Researcher: This site on 60S ribosomal protein L22 from Candidatus Bathyarchaeota mixes positively charged lysines with hydrophobic side chains across helices and a loop. How does a nanobody cover such a surface when charged groups are costly to take out of water?

The target sequence is: MEITVDASELKDEGKEVIQGLADFMKEKTRAEVTNESNKVKVKGETITVTKKYLRVLVKKYLHKAELKEYYRVISGDEDTLKIKERKIEED

The starting nanobody, with each chain numbered sequentially, is: QVQLVESGGGLVQAGGSLRLSCAASGRTSDLLAMGWFRQAPGKEREFVAAINWREGITYYADSVKGRFTISRDNAKNTVYLQMNSLKPEDTAVYYCAAFIVYDDDDDDDLLKTYWGQGTQVTVSS

Modelled complex:
């Protein structure tokens, strides 16, 4: 099983933020985690490599990084989660 | 809290079969998966099998593939382990495990594991 967390919109927060996400996910899942082109890929045949658990991990990381107010996690295509910048309302 | 009640262990001859059951009760709404681990005397607890609660995807240790089958009944919050072609090396205390996801902003422990008391499986040669 391989699930991709597309962190492309975190690019402006810095490479260290995205690598921190990858490190956090590796610690919590104990799975194989790679970070290439701002995509964090989590691979393993285990209960921790599921969209349900990974969504909670990404949300927790954003909270710990003080980015929760600026970003949210959405479901992408099959086996993909996306980190999306929150839209500032105008009116 | 989650409580786990295991049953089905016992003594069986090599080549025989046993069926283990484990029922979960209490706060089970965020159940991610259930599974089985085992511990033989003088060894560390090792993974045997697990099943994702919603999707039903199964996982097995290499040592039990083709001999053991994990299944679940979502309505009863119960997981089963059918153990066939048992070997003396399968002798251990078998522990049911339930994996619960917690989404708490104040707590870094996002996946909590609850354990049963264990049931003895003894396979005689």
């Amino acid at each position: 099983m391989e699930i991709t967390v597309d962190a492309s919109e975190l690019k402006d927060e810095g490479k260290e933020v995205i690598q921190g996400l990858a490190d956090f996910m590796k610690e919590k899942t104990r799975a194989e985690v790679t970070n290439e082109s701002n995509k964090v890929k989590v691979k393993g045949e285990t209960i921790t490599v599921t969209k349900k658990y990974l969504r909670v991990l990404v949300k927790k990381y954003l909270h710990k990084a003080e980015l929760k107010e600026y970003y949210r996690v959405i479901s992408g295509d099959e086996d993909t989660l996306k980190i999306k910048e929150r839209k500032i309302e105008e009116d | 809290q989650v409580q786990l009640v295991e049953s089905g262990g016992g003594l069986v001859q090599a080549g025989g079969s046993l069926r283990l059951s484990c029922a979960a009760s209490g706060r089970t709404s965020d159940l991610l998966a259930m599974g089985w681990f085992r511990q033989a005397p003088g060894k560390e607890r090792e993974f045997v099998a697990a099943i994702n609660w919603r999707e039903g995807i199964t996982y097995y240790a290499d040592s039990v593939k083709g001999r053991f089958t994990i299944s679940r009944d979502n309505a009863k919050n119960t997981v089963y382990l059918q153990m066939n072609s048992l070997k003396p090396e399968d002798t251990a205390v078998y522990y049911c495990a339930a994996f619960i996801v917690y989404d708490d902003d104040d707590d870094d422990d996002l996946l909590k594991t609850y354990w049963g008391q264990g049931t003895q499986v003894t396979v005689s040669s």

Modeller: The complexes are computed models, and every binding outcome is a prediction rather than a measurement. At the start, binder Ala33, Tyr59 and Phe99 gather around Ile47 in the target's loop. The binder's CDR3 lays Val101, Leu110 and Leu111 across a helical patch that includes target Tyr53 and Val56, while its run of aspartates reaches toward the lysines.

Researcher: If we introduce Asp30Glu into the binder, should we expect an improvement?

Modeller: No, expect no meaningful change. This CDR1 aspartate only grazes target Lys52, and the longer glutamate forms a salt bridge with it. Competition from water may leave that bridge worth little. Asp30 stays.

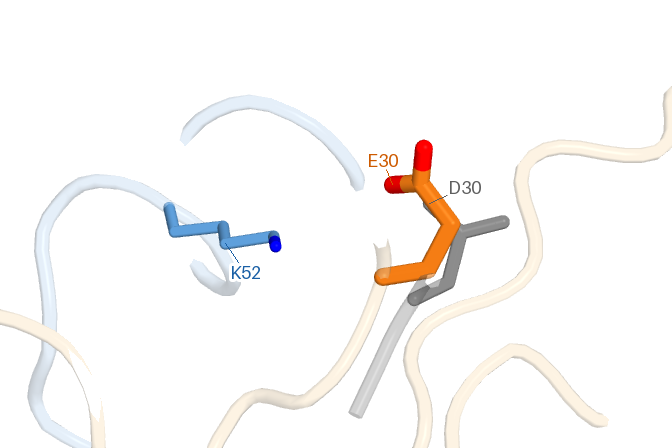
Binder Asp30Glu beside target Lys52, with the old side chain gray, the new one orange and the target residue blue. Only one of the repeated predictions is pictured each time, with dashes for its possible hydrogen bonds; only those that persist from model to model count as bonds in the text.

Researcher: True or false: Asp105Asn in CDR3 would favor binding.

Modeller: False; predicted binding is about the same. The salt bridge to target Lys68 becomes a hydrogen bond. The residue keeps its backbone hydrogen bond to target Lys60 and adds one to His63, which it still rests against. Its charge seems dispensable, but the edit is not kept.

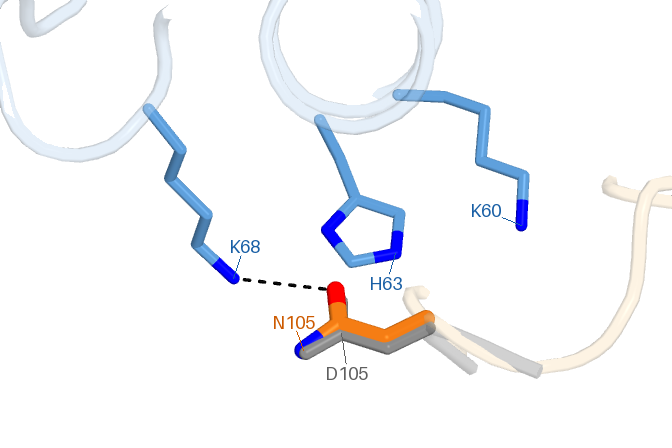
Asp105Asn with target Lys60, His63 and Lys68.

Researcher: Predict the consequence of Tyr59Thr in CDR2.

Modeller: Probably weaker engagement. Tyrosine lies across target Glu45, Thr46 and Ile47, whereas with threonine the binder cannot be placed reliably. A short side chain presumably cannot span that loop, so Tyr59 stays.

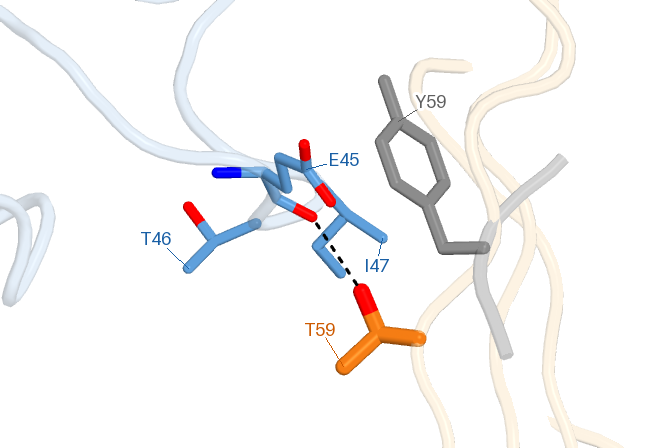
Tyr59Thr with target Glu45, Thr46 and Ile47.

Researcher: Is the effect of Asp103Ser on affinity positive, negative or null?

Modeller: Null, as predicted. This CDR3 aspartate touches target Val56 and pairs with Lys59, while serine holds no lasting contact. The contacts do not explain why that loss costs so little. Asp103 remains.

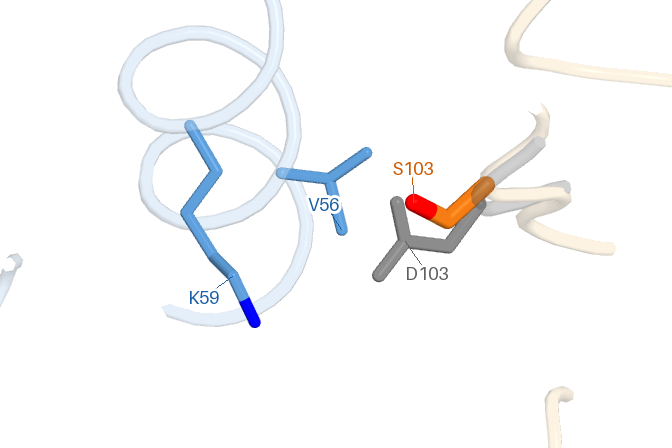
Asp103Ser with target Val56 and Lys59.

Researcher: Label the Leu32Tyr candidate as gain, loss or neutral.

Modeller: A large predicted loss, so it is dropped. Leucine in CDR1 sits against target Lys52, and the tyrosine candidate has no dependable binding arrangement. The ring may be too bulky for this spot.

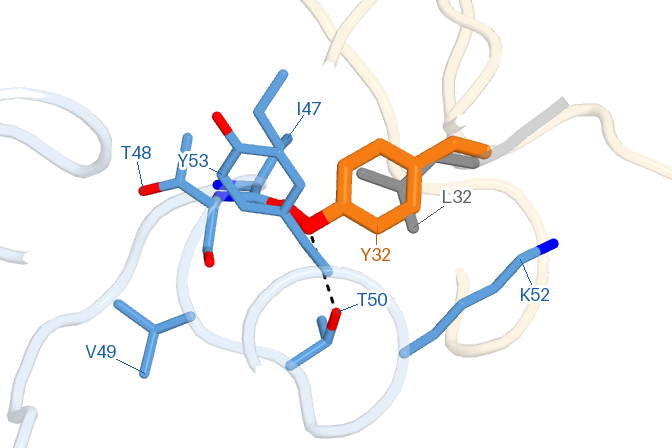
Leu32Tyr with target Ile47 through Thr50, Lys52 and Tyr53.

Researcher: Should we expect Asp104Glu to improve the binder?

Modeller: No, expect little change. Either residue at this CDR3 position makes a backbone hydrogen bond to target Lys60, which plausibly does not depend on side-chain length. Asp104 stays.

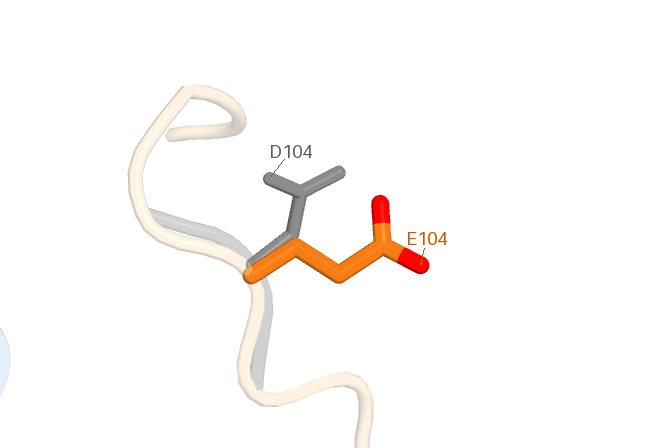
Asp104Glu, with no target residue near enough to be drawn.

Researcher: True or false: Ala50Tyr in CDR2 would favor binding.

Modeller: False; it is predicted to disfavor binding. Alanine hardly reaches target Ile47, and tyrosine presses against it, while binder Leu32 gains contact with target Thr50. However, binder Tyr59 loses target Thr46 and Ile47. The new ring seems to displace a useful neighbor, and it is not kept.

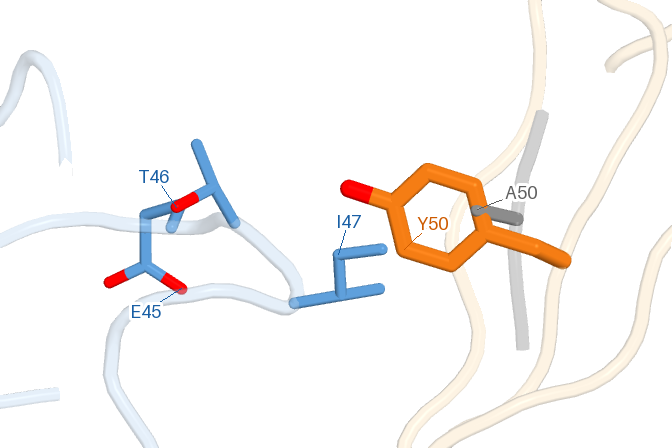
Ala50Tyr with target Glu45, Thr46 and Ile47.

Researcher: What do you predict for Leu111Asp in CDR3?

Modeller: Probably much weaker engagement. Leucine rests on target Tyr53, and with aspartate no trustworthy complex emerges. Replacing a hydrophobic partner for that ring with a charge likely sacrifices packing and adds a cost for shedding water. Leu111 stays.

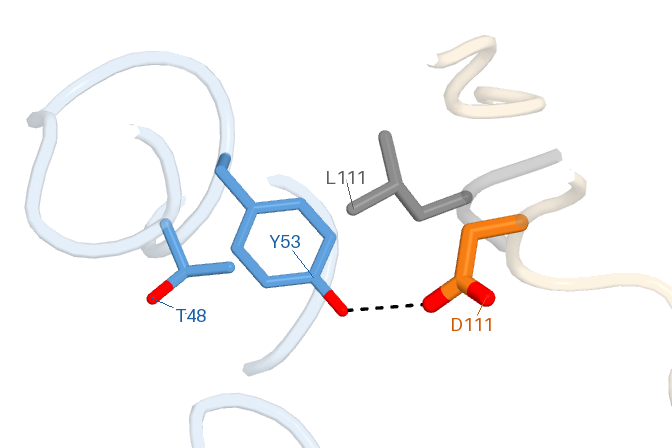
Leu111Asp with target Thr48 and Tyr53.

Researcher: Is Phe99Val positive, negative or null for affinity?

Modeller: Negative, in the prediction. Both side chains reach target Ile47 from CDR3, but the smaller valine probably covers less of it. The edit is set aside.

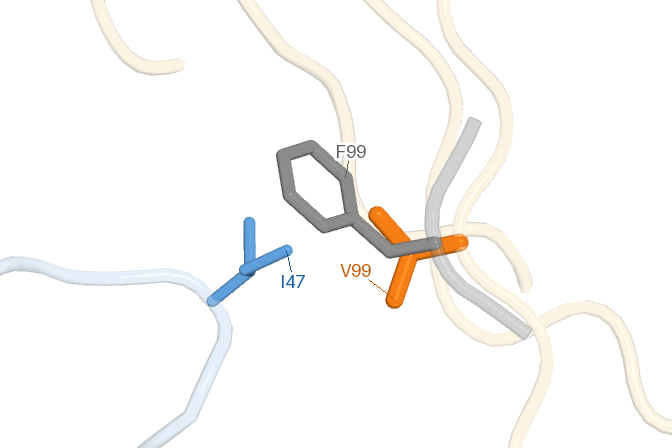
Phe99Val with target Ile47.

Researcher: Gain, loss or neutral for Asp107Pro in CDR3?

Modeller: A predicted loss. The backbone hydrogen bond to target Lys60 gives way to a glancing touch. Binder Asp108 also loses its backbone hydrogen bond to target Lys28 and its salt bridges with Lys60 and Lys64, although binder Leu32 gains target Thr50. Proline lacks an amide hydrogen and restricts the backbone, so it may reshape this stretch. Asp107 stays.

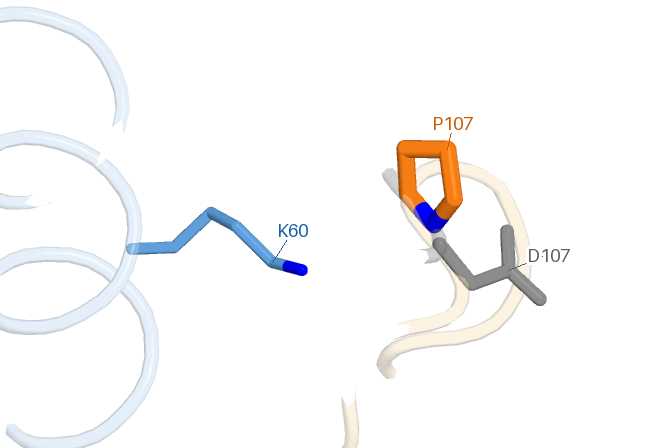
Asp107Pro with target Lys60.

Researcher: If we introduce Asn52Leu in CDR2, should the binder improve?

Modeller: Yes, improvement is expected. Asparagine only brushes target Thr50, whereas leucine settles against both Thr50 and Ile47. It likely extends the nonpolar cover over the target's loop. This candidate replaces the starting nanobody as the best design so far.

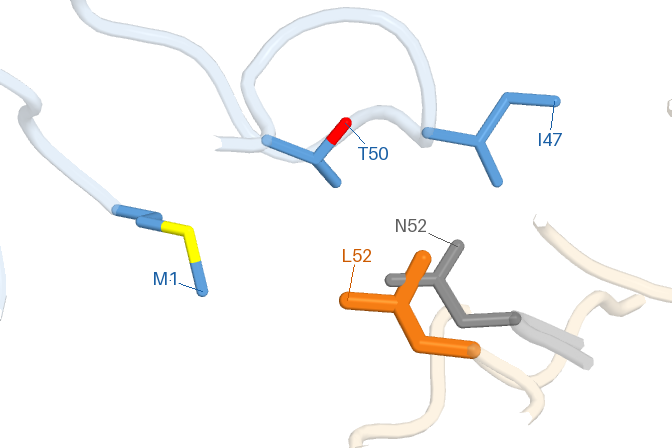
Asn52Leu with target Met1, Ile47 and Thr50.

Researcher: True or false: relative to that design, Arg54Lys, Tyr59Trp and Leu111Ile together would favor binding.

Modeller: False; they are predicted to disfavor it strongly. In CDR2, Arg54 sits near the like charge of target Lys52, and its replacement has no stable contact. Binder Trp59 keeps target Thr46 and Ile47 but misses Glu45. In CDR3, Ile111 keeps target Tyr53 and adds Ile47. These modest shifts do not explain so large a decline, and no single edit can be blamed. None is kept.

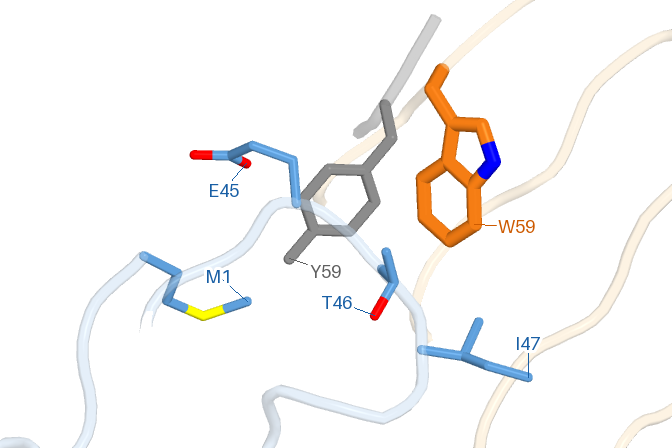
Tyr59Trp with target Met1, Glu45, Thr46 and Ile47.

Researcher: Predict the consequence of combining Ile57Thr, Phe99Trp and Asp105Ser.

Modeller: Probably stronger engagement. In CDR2, Thr57 gives up isoleucine's faint touch on target Met1. In CDR3, Trp99 still meets target Ile47, Ser105 retains the backbone hydrogen bond to target Lys60, and Asp108 gains packing against target Lys64. A larger ring covering Ile47 would fit the decline with valine, but no edit is isolated here. All three join Leu52 in the best design so far.

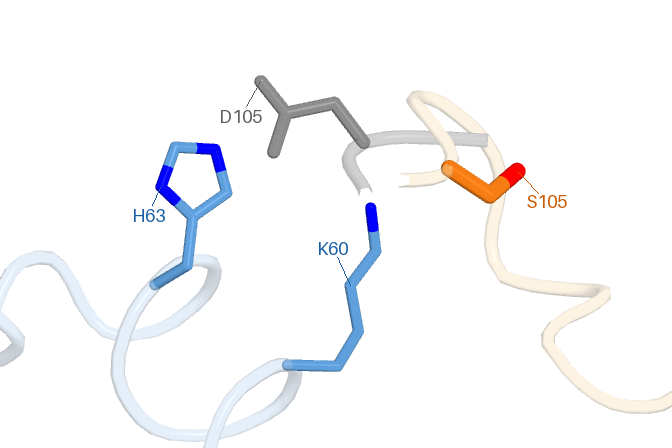
Asp105Ser with target Lys60 and His63.

Researcher: Is the effect of Asp108Tyr positive, negative or null?

Modeller: Negative for predicted affinity. This CDR3 aspartate lies against target Lys28 and Lys64 and forms a salt bridge with the latter. Tyrosine finds no steady partner, and binder Asp107 loses its backbone hydrogen bond to target Lys60. The charge may hold this stretch in place, and Asp108 stays.

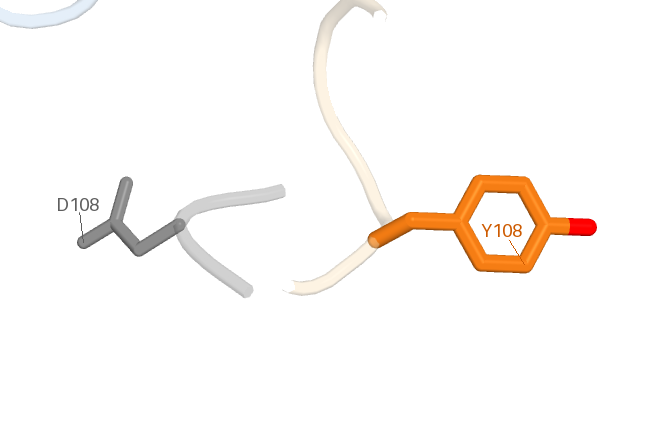
Asp108Tyr, with the old binder laid onto the new pose and no target residue near enough to be drawn.

Researcher: How would you label Asp106Tyr: gain, loss or neutral?

Modeller: Neutral, by prediction. This CDR3 position makes a backbone hydrogen bond to target Lys60 before and after, suggesting that its side chain matters little. The edit is not carried forward.

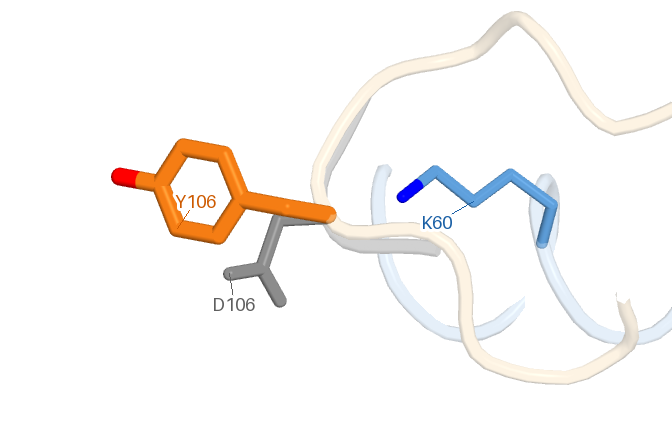
Asp106Tyr with target Lys60.

Researcher: Should we expect an improvement from Asp108Ile?

Modeller: No, expect a decline. Isoleucine loses the contacts with target Lys28 and Lys64, salt bridge included, and makes no lasting replacement. With both an aromatic and an aliphatic substitute faring worse, the small acidic side chain appears to matter. It stays.

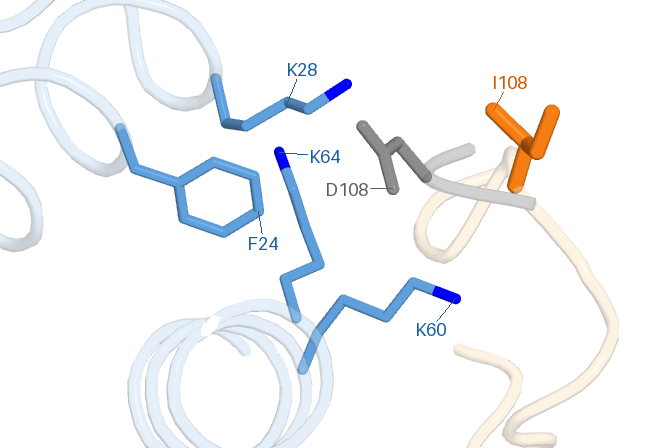
Asp108Ile with target Phe24, Lys28, Lys60 and Lys64.

Researcher: True or false: Leu32Asn in CDR1 would favor binding.

Modeller: True, according to the prediction. Leucine here leans on target Ile47 and Lys52. Asparagine instead hydrogen bonds to the backbone of target Ile47 and to Thr50, against which it also nestles. Binder Tyr59 loses target Ile47, and binder Asp108 loses its packing against target Lys64, but the new bonds apparently outweigh that. A compact amide may fit where tyrosine does not. This becomes the best design so far.

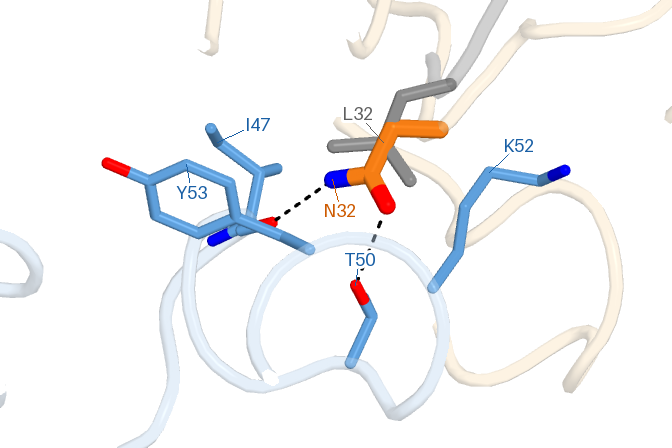
Leu32Asn with target Ile47, Thr50, Lys52 and Tyr53.

Researcher: What would Ser105Ile do to target engagement?

Modeller: Probably nothing meaningful. Isoleucine at this CDR3 position keeps the backbone hydrogen bond to target Lys60 and the contact with His63, and adds packing against Lys68. As with asparagine, the shared backbone bond may count for more than the side chain. Ser105 stays.

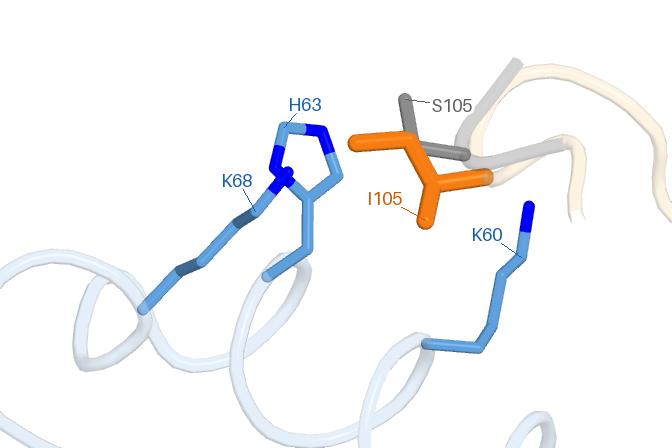
Ser105Ile with target Lys60, His63 and Lys68.

Researcher: Which design is best overall?

Modeller: The one carrying Leu32Asn, Asn52Leu, Ile57Thr, Phe99Trp and Asp105Ser. It is predicted to bind far better than the start, and its interface is modelled with confidence.

Its sequence is: QVQLVESGGGLVQAGGSLRLSCAASGRTSDLNAMGWFRQAPGKEREFVAAILWREGTTYYADSVKGRFTISRDNAKNTVYLQMNSLKPEDTAVYYCAAWIVYDDSDDDDLLKTYWGQGTQVTVSS

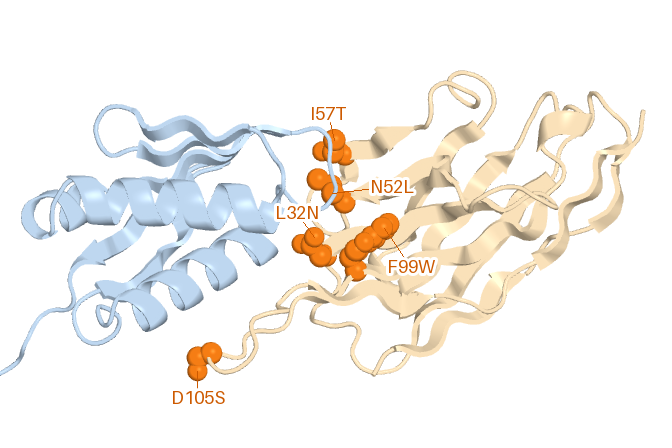
The whole final complex, with the target pale blue, the binder pale orange and the side chains that differ from the start as orange spheres.

Researcher: What does this target want from a binder?

Modeller: At the target's loop, the predictions favor nonpolar cover for Ile47, supplied by binder Ala33, Leu52 and a large aromatic at 99. Beside these, they favor a compact hydrogen-bonding asparagine at binder position 32, facing target Thr50 and the Ile47 backbone, and binder Tyr59 against target Glu45 and Thr46.

Along the helix, the favored design keeps hydrophobic binder Val101, Leu110 and Leu111 over target Tyr53 and Val56, though only Leu111 is probed by an edit. CDR3 holds target Lys60 through backbone hydrogen bonds and a salt bridge from Asp108. That acid appears important, whereas binder positions 103, 105 and 106 each tolerate losing their charge.

In the binder, the predictions argue against bulky rings at 32 or 50, small side chains at 59 or 99, an acid at 111, proline at 107 and hydrophobic replacements at 108. An added contact alone is no promise of better predicted binding, so judge each edit also by what its neighbors lose.